User: The target is a bacterial ferric uptake regulation protein: MVRTTKQRAAIAEALRRAARPLLPSEILSEAQQSVPNLNLATIYRNLNLLIEERLVASVHLPGQPARFEIAGHHHHHFHCRQCDKVFDIHACSSAISQLAPKGFAVDDHEVILYGRCPSCGPARQTRAARPRQARR

The starting design is a 68-residue minibinder: PRRLSIKIEIEIEDDDDDPDAFILKIRVRIGGKEYSLRVRVNPDDGDFEDAVEEAEEEAVEYVKRRLD

Computed backbone of the complex, before any changes:
């Protein structure tokens, strides 16, 4: 009970702090800072539970392994082709639903951007990639 | 009712002629059809999310005119 709660909390905190979709290996690296004995099997087990509870969402980009993030409302994903990290872009996508013709229900929509993030290229402001440096 | 998935992919490239601008190569897939357009954007003051939203609106209008 308490150990399971600590493992789950460490995984959720890793996802929350990153504020972007993470690979299981990235989650492991972050969560091991507070729960050193975590392994990938535990990561996958907790991710499955968190997805069932709709607290975590899986992110599937073409030709990419699955990534995971805290479940949220609406946002786009930005894939940096240089470092391979994926970020959230908090843009309003209400115009996209206007493409649904009469008699159709939109099941899902997905907006994926590709480019270079601020760390890999010219500094550009994105919600997920906006440069913020912790100061003393 | 028929179910519909919409996928938009935006490749962001630098504009070789203007370092403050970039080219958005936009592909829209809807109903088994694919549409492509290019939008040049020059976001002032780091309004990247706004530029993306404007480009999406332009892409939606482009596609709507061709769905009919």
């Amino acid at each position: 009970m308490v150990r399971t709660t600590k493992q789950r909390a460490a995984i959720a905190e890793a996802l929350r702090r990153a504020a972007r979709p993470l690979l299981p290996s990235e989650i492991l690296s972050e969560a091991q800072q507070s729960v050193p004995n975590l392994n990938l099997a535990t990561i996958y087990r907790n991710l499955n539970l968190l997805i069932e509870e709709r607290l975590v969402a899986s992110v599937h980009l073409p030709g990419q392994p699955a990534r995971f993030e805290i479940a949220g409302h609406h946002h786009h994903h930005f894939h940096c082709r240089q470092c391979d990290k994926v970020f959230d872009i908090h843009a309003c996508s209400s115009a996209i639903s206007q493409l649904a013709p009469k008699g159709f229900a939109v099941d899902d929509h997905e907006v994926i951007l590709y480019g270079r993030c601020p760390s890999c290229g010219p500094a550009r402001q994105t919600r997920a990639a906006r440069p913020r440096q912790a100061r003393r | 009712p028929r179910r519909l998935s919409i996928k938009i992919e935006i490749e962001i490239e630098d504009d070789d002629d203007d370092p403050d601008a970039f080219i958005l190569k936009i592909r829209v897939r809807i109903g088994g059809k694919e549409y492509s357009l290019r939008v040049r954007v020059n976001p002032d003051d780091g309004d990247f999310e706004d530029a993306v939203e404007e480009a999406e609106e332009e892409a939606v209008e482009y596609v709507k005119r061709r769905l009919d």

Where do they meet?

Reply: The binder's first strand pairs with the target's backbone from Ala105 to Tyr114. Its helix lies across target residues including His76, Ile96, Leu99 and Leu113, and the target's tail, from Arg124 onward, passes nearby. All structures are computed, and each effect described reflects a model's rating of the interface rather than a measurement.

User: What does glutamate in place of the binder's Ser5 do?

Reply: It is predicted to be neutral. Serine, on the first strand, only grazes the target's Asp108, and glutamate does the same. The two acids probably interact too little for their like charges to matter. Ser5 stays.

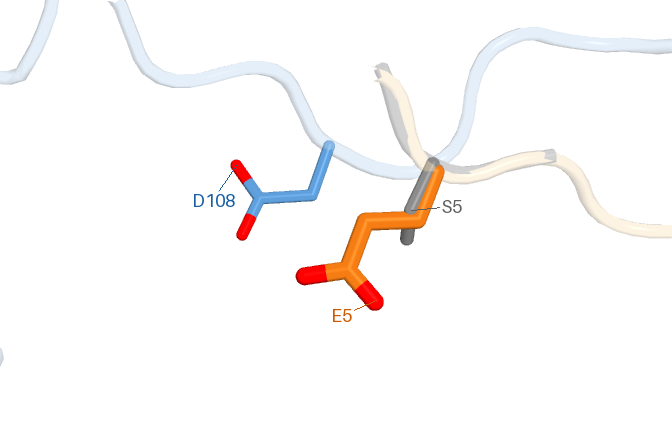
Glutamate in place of Ser5 beside target Asp108, with the old side chain gray, the new one orange and target residues blue. These views use one predicted model apiece and draw its polar contacts as dashes; only those that persist from model to model count as bonds in the text.

User: And serine in place of Ile6?

Reply: Predicted binding is weaker. Isoleucine reaches from the first strand to the target's Ile96, Leu99 and Val106. Serine preserves the backbone hydrogen bonds to target Asp108 and Glu110 but loses that packing, which suggests that strand pairing needs support from a hydrophobic side chain here.

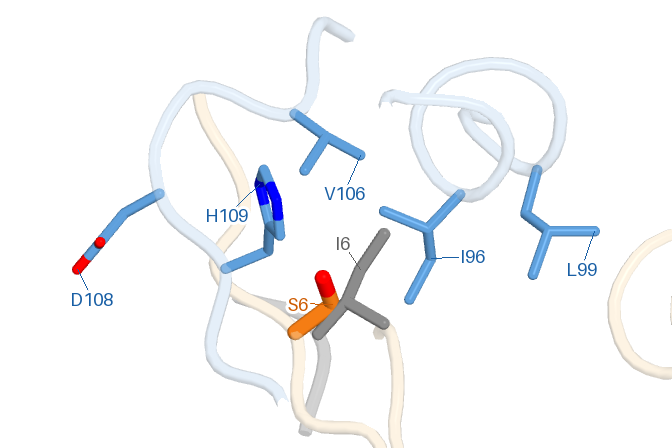
Serine in place of Ile6, with target Ile96, Leu99 and Val106.

User: What about isoleucine in place of Glu53?

Reply: The mutation is predicted to be harmless, though it is not kept. This helix glutamate rests against the target's Ala91 and Cys92 and hydrogen-bonds to the latter's backbone. Isoleucine touches only Ala91, so that bond appears dispensable.

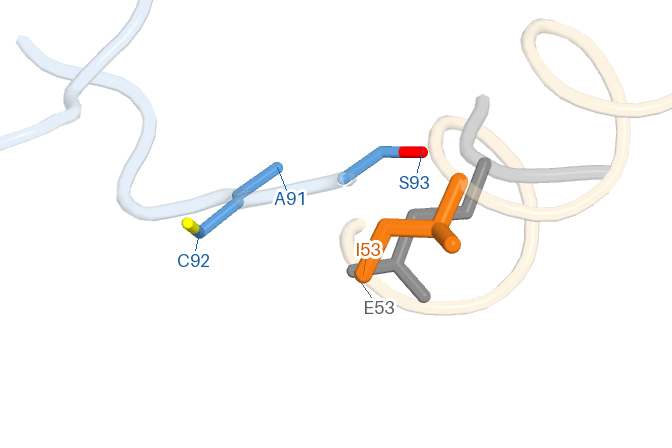
Isoleucine in place of Glu53, with target Ala91, Cys92 and Ser93.

User: How does lysine in place of Gly46 fare?

Reply: It scores above the start and becomes the working design. The glycine, in a loop before the helix, brushes the target's Gln125, while lysine has no lasting target contact. The contacts do not explain the gain.

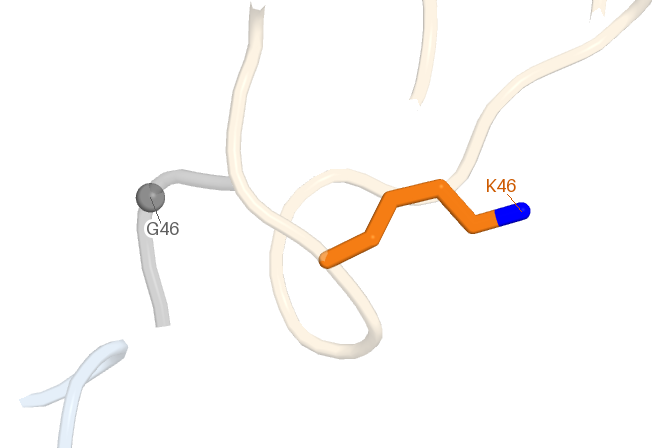
Lysine in place of Gly46, with the old binder laid onto the new pose.

User: What happens with serine in place of Glu56?

Reply: It is predicted to be strongly deleterious. From the helix, glutamate hydrogen-bonds to the target's His76 and lies against both that ring and Val111. Serine, probably too short to reach, loses these contacts, and the binder's Glu53 also lets go of target Ala91 and Cys92.

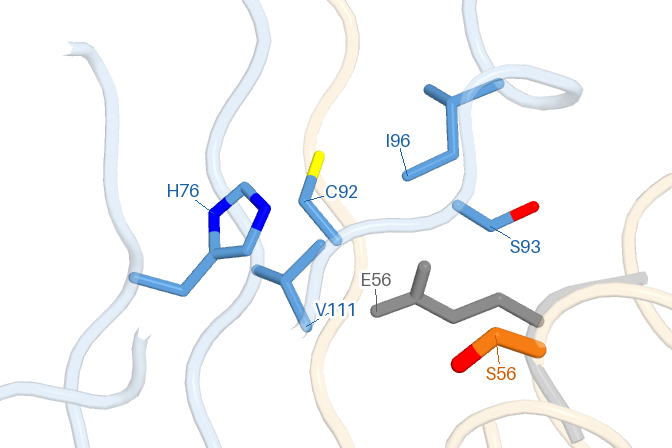
Serine in place of Glu56, with target His76, Cys92 and Val111.

User: And leucine in place of Glu11?

Reply: This variant scores about level with the working design, so Glu11 remains. The first-strand glutamate forms a salt bridge with the target's Arg81 and touches Tyr114. Leucine rests against both, and its nonpolar contact may make up for the missing charge pair.

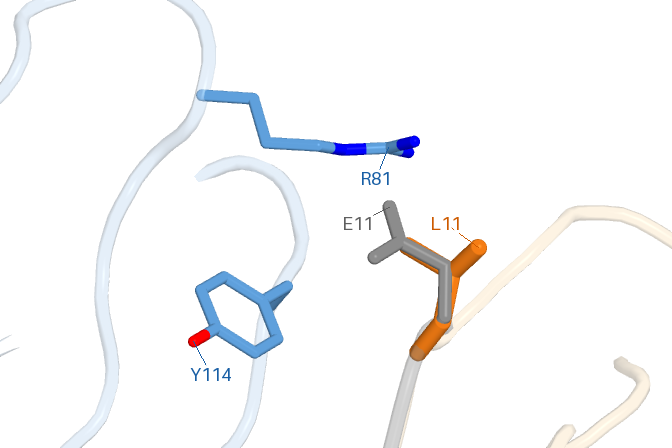
Leucine in place of Glu11, with target Arg81 and Tyr114.

User: What does aspartate in place of Ile10 do?

Reply: It is predicted to be harmful. Like isoleucine, aspartate pairs with the backbone of target Ile112 and Tyr114 and touches Leu113. However, it puts a charge against a hydrophobic side chain, which is likely costly, and Glu53 and Glu56 on the binder's helix lose some of their contacts.

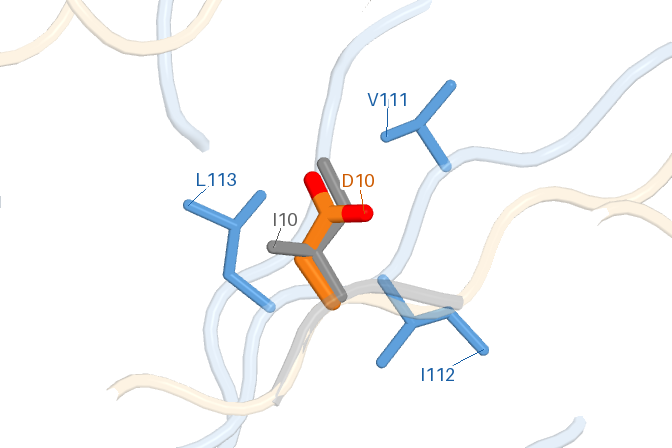
Aspartate in place of Ile10, with target Val111, Ile112 and Leu113.

User: How about serine in place of Asp50?

Reply: It is predicted to be beneficial and joins Lys46 in the working design. Neither residue at this helix position holds on to the target. Elsewhere, the binder's Ile12 and Asp14 gain hydrogen bonds to target Gln125, while Ile12 leaves target Leu113. The benefit may be indirect, arising from how the tail settles.

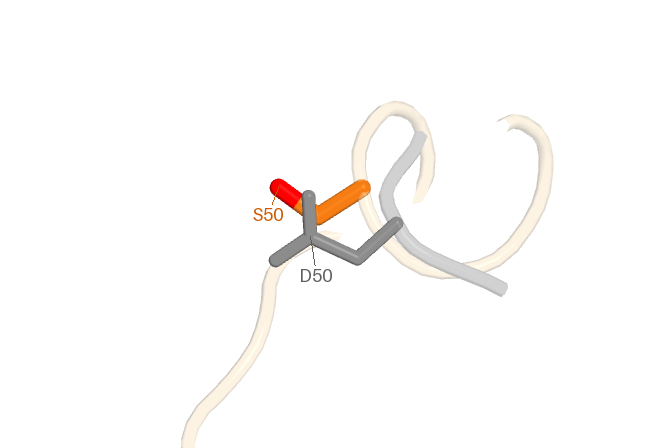
Serine in place of Asp50, with no target residue near enough to draw.

User: And aspartate in place of Glu49?

Reply: Predicted binding is much weaker. Glutamate, early in the helix, skims the target's Ile89 to Ala91 and the tail residues Pro131 and Arg132. The shorter aspartate no longer reaches the tail, and the binder's Ile12 and Asp14 lose tail contacts too. Length may matter, although such light contacts hardly explain so large a drop.

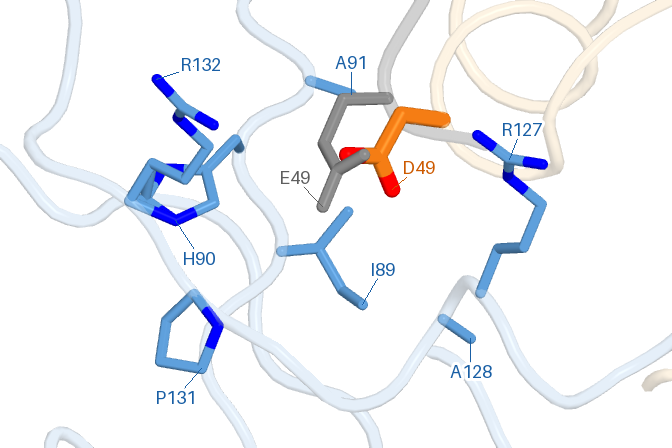
Aspartate in place of Glu49, with target Ile89, His90, Ala91, Pro131 and Arg132.

User: What about valine in place of Glu56?

Reply: It scores below the working design. Valine finds the target's Ile96 but gives up Val111 and the hydrogen bond to His76. Together with the serine variant, this suggests that the position needs a side chain long and polar enough to bond with that histidine.

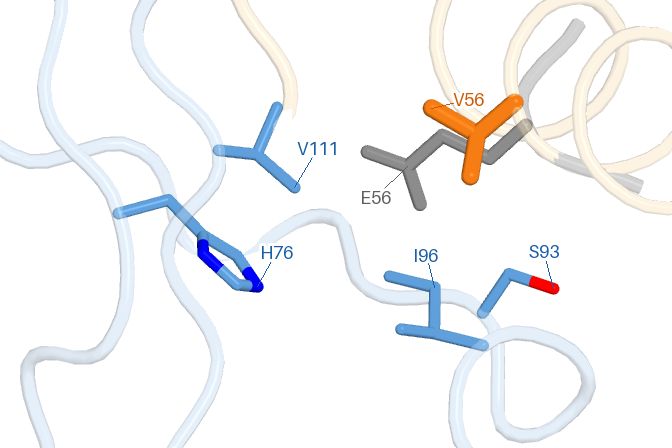
Valine in place of Glu56, with target His76, Ile96 and Val111.

User: What follows from arginine in place of Phe48?

Reply: It is predicted to be very harmful. At the start of the helix, the phenylalanine ring nestles among the target's Phe78, Ile89 and Leu113 and the tail from Ala128 to Pro131. Arginine makes no stable target contact, presumably because its charge suits this largely nonpolar pocket poorly.

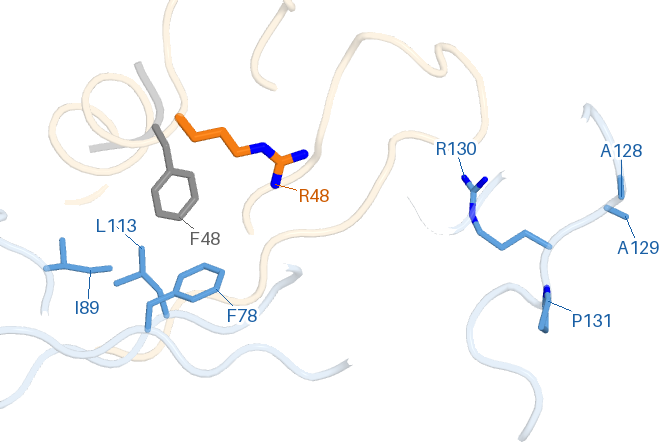
Arginine in place of Phe48, with target Phe78, Ile89, Leu113 and Ala128 to Pro131.

User: And asparagine in place of Ser5?

Reply: Predicted binding is essentially unchanged, and serine is retained. In the working design, Ser5 now hydrogen-bonds to the target's Asp108, and asparagine bonds to that residue's backbone. The position seems to accept a range of polar side chains.

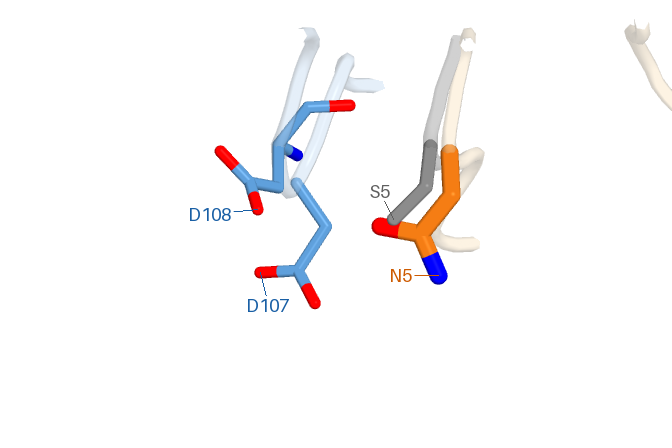
Asparagine in place of Ser5, with target Asp107 and Asp108.

User: What does arginine in place of Leu67 do?

Reply: Predicted binding is stronger, and the mutation is carried forward. Near the binder's end, leucine only just meets the target's Leu99. Arginine hydrogen-bonds to that residue's backbone and lies against target Pro101. Its length and hydrogen-donating tip probably suit the exposed backbone where the target's helix ends.

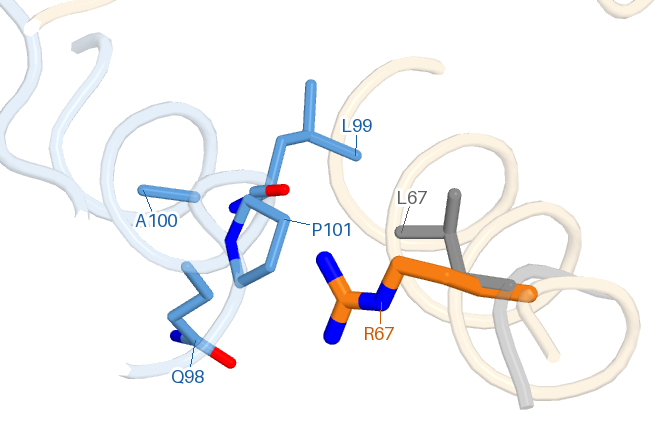
Arginine in place of Leu67, with target Gln98 to Pro101.

User: How does leucine in place of Phe48 fare?

Reply: It is predicted to be deleterious. Leucine keeps contact with the target's Leu113 but misses Phe78, Ile89 and the tail. Being hydrophobic is apparently not enough, and the broader aromatic ring may be needed to span the pocket.

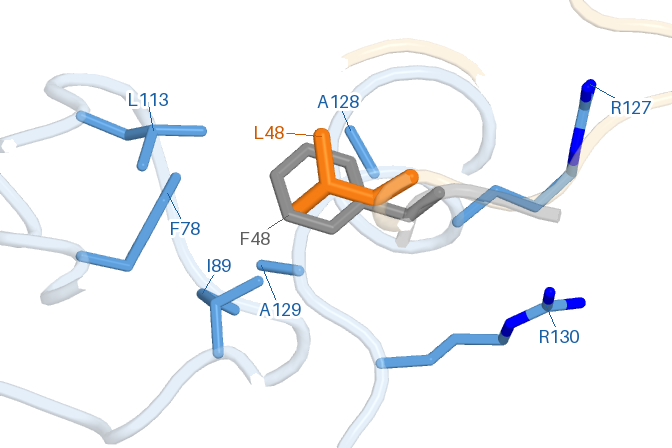
Leucine in place of Phe48, with target Phe78, Ile89, Leu113 and Arg127 to Arg130.

User: And glutamine in place of Glu49?

Reply: This variant scores far below the working design. By now Glu49 makes a salt bridge with the target's Arg132 and a hydrogen bond to its backbone. Glutamine, similar in size but uncharged, turns to target His90 instead. Since aspartate also fares badly, both charge and reach seem to count.

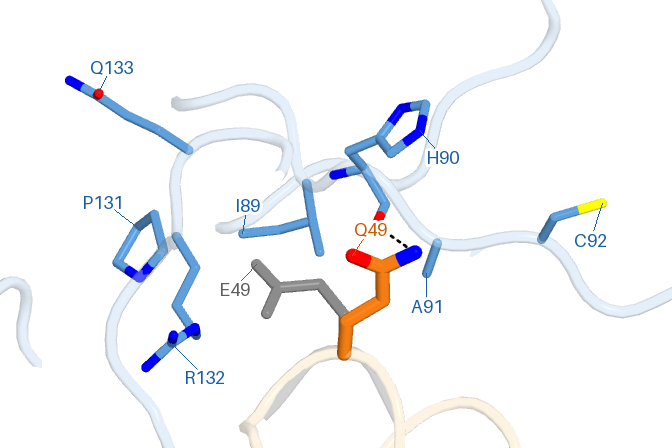
Glutamine in place of Glu49, with target His90, Arg132 and their neighbors.

User: What about proline in place of Ile10?

Reply: It is predicted to be severely deleterious. Isoleucine touches the target's Val111 and Leu113 while pairing with Ile112 and Tyr114. The variant cannot be placed reliably on the target, so its contacts are unknown. Proline lacks a backbone amide hydrogen and plausibly disrupts the strand pairing.

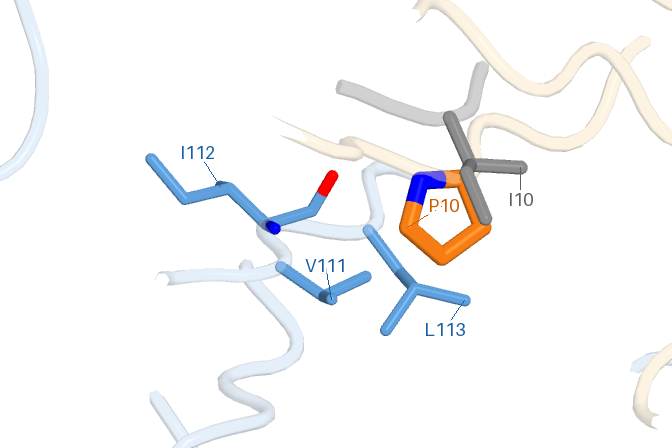
Proline in place of Ile10, laid onto the earlier design's pose, with target Val111, Ile112 and Leu113.

User: What happens with histidine in place of Phe22?

Reply: Predicted binding is weaker. From the second strand, phenylalanine supports the target's Thr126, Ala128 and Ala129. Histidine merely grazes target Arg124, and the binder's Ile12 loses its bond to target Gln125. A smaller, more polar ring probably offers the tail a poorer resting surface.

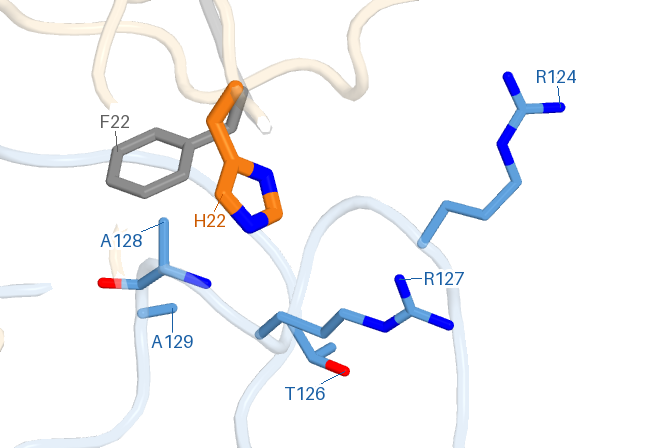
Histidine in place of Phe22, with target Arg124, Thr126, Ala128 and Ala129.

User: Which design comes out best overall?

Reply: The one with lysine in place of Gly46, serine in place of Asp50 and arginine in place of Leu67. It scores far above the start, and its interface is predicted with confidence. Its sequence is: PRRLSIKIEIEIEDDDDDPDAFILKIRVRIGGKEYSLRVRVNPDDKDFESAVEEAEEEAVEYVKRRRD

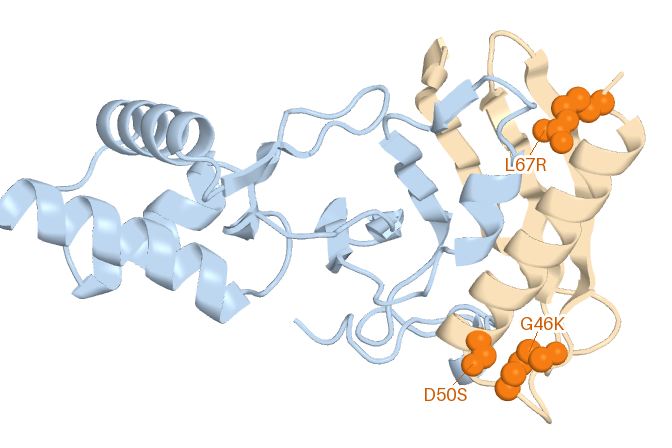
The whole final complex, with the target pale blue, the binder pale orange and the side chains that differ from the start as orange spheres.

User: So what does this target want from a binder?

Reply: The predictions favor an unbroken strand paired with the target's Ala105 to Tyr114, with hydrophobic side chains at binder positions 6 and 10. They favor phenylalanine at 48 for the pocket around target Phe78 and Leu113, and at 22 against the tail. Glutamate is preferred at binder positions 56 and 49, reaching target His76 and Arg132 respectively, and arginine at 67, reaching the backbone of target Leu99. The binder's Lys46 and Ser50 are predicted to help without steady target contact, while its positions 5, 11 and 53 tolerate the substitutions tried.

The changes to avoid in the binder, by these predictions, are serine at 6, aspartate or proline at 10, smaller or more polar replacements for Phe22 and Phe48, and shortening or neutralizing Glu49 or Glu56.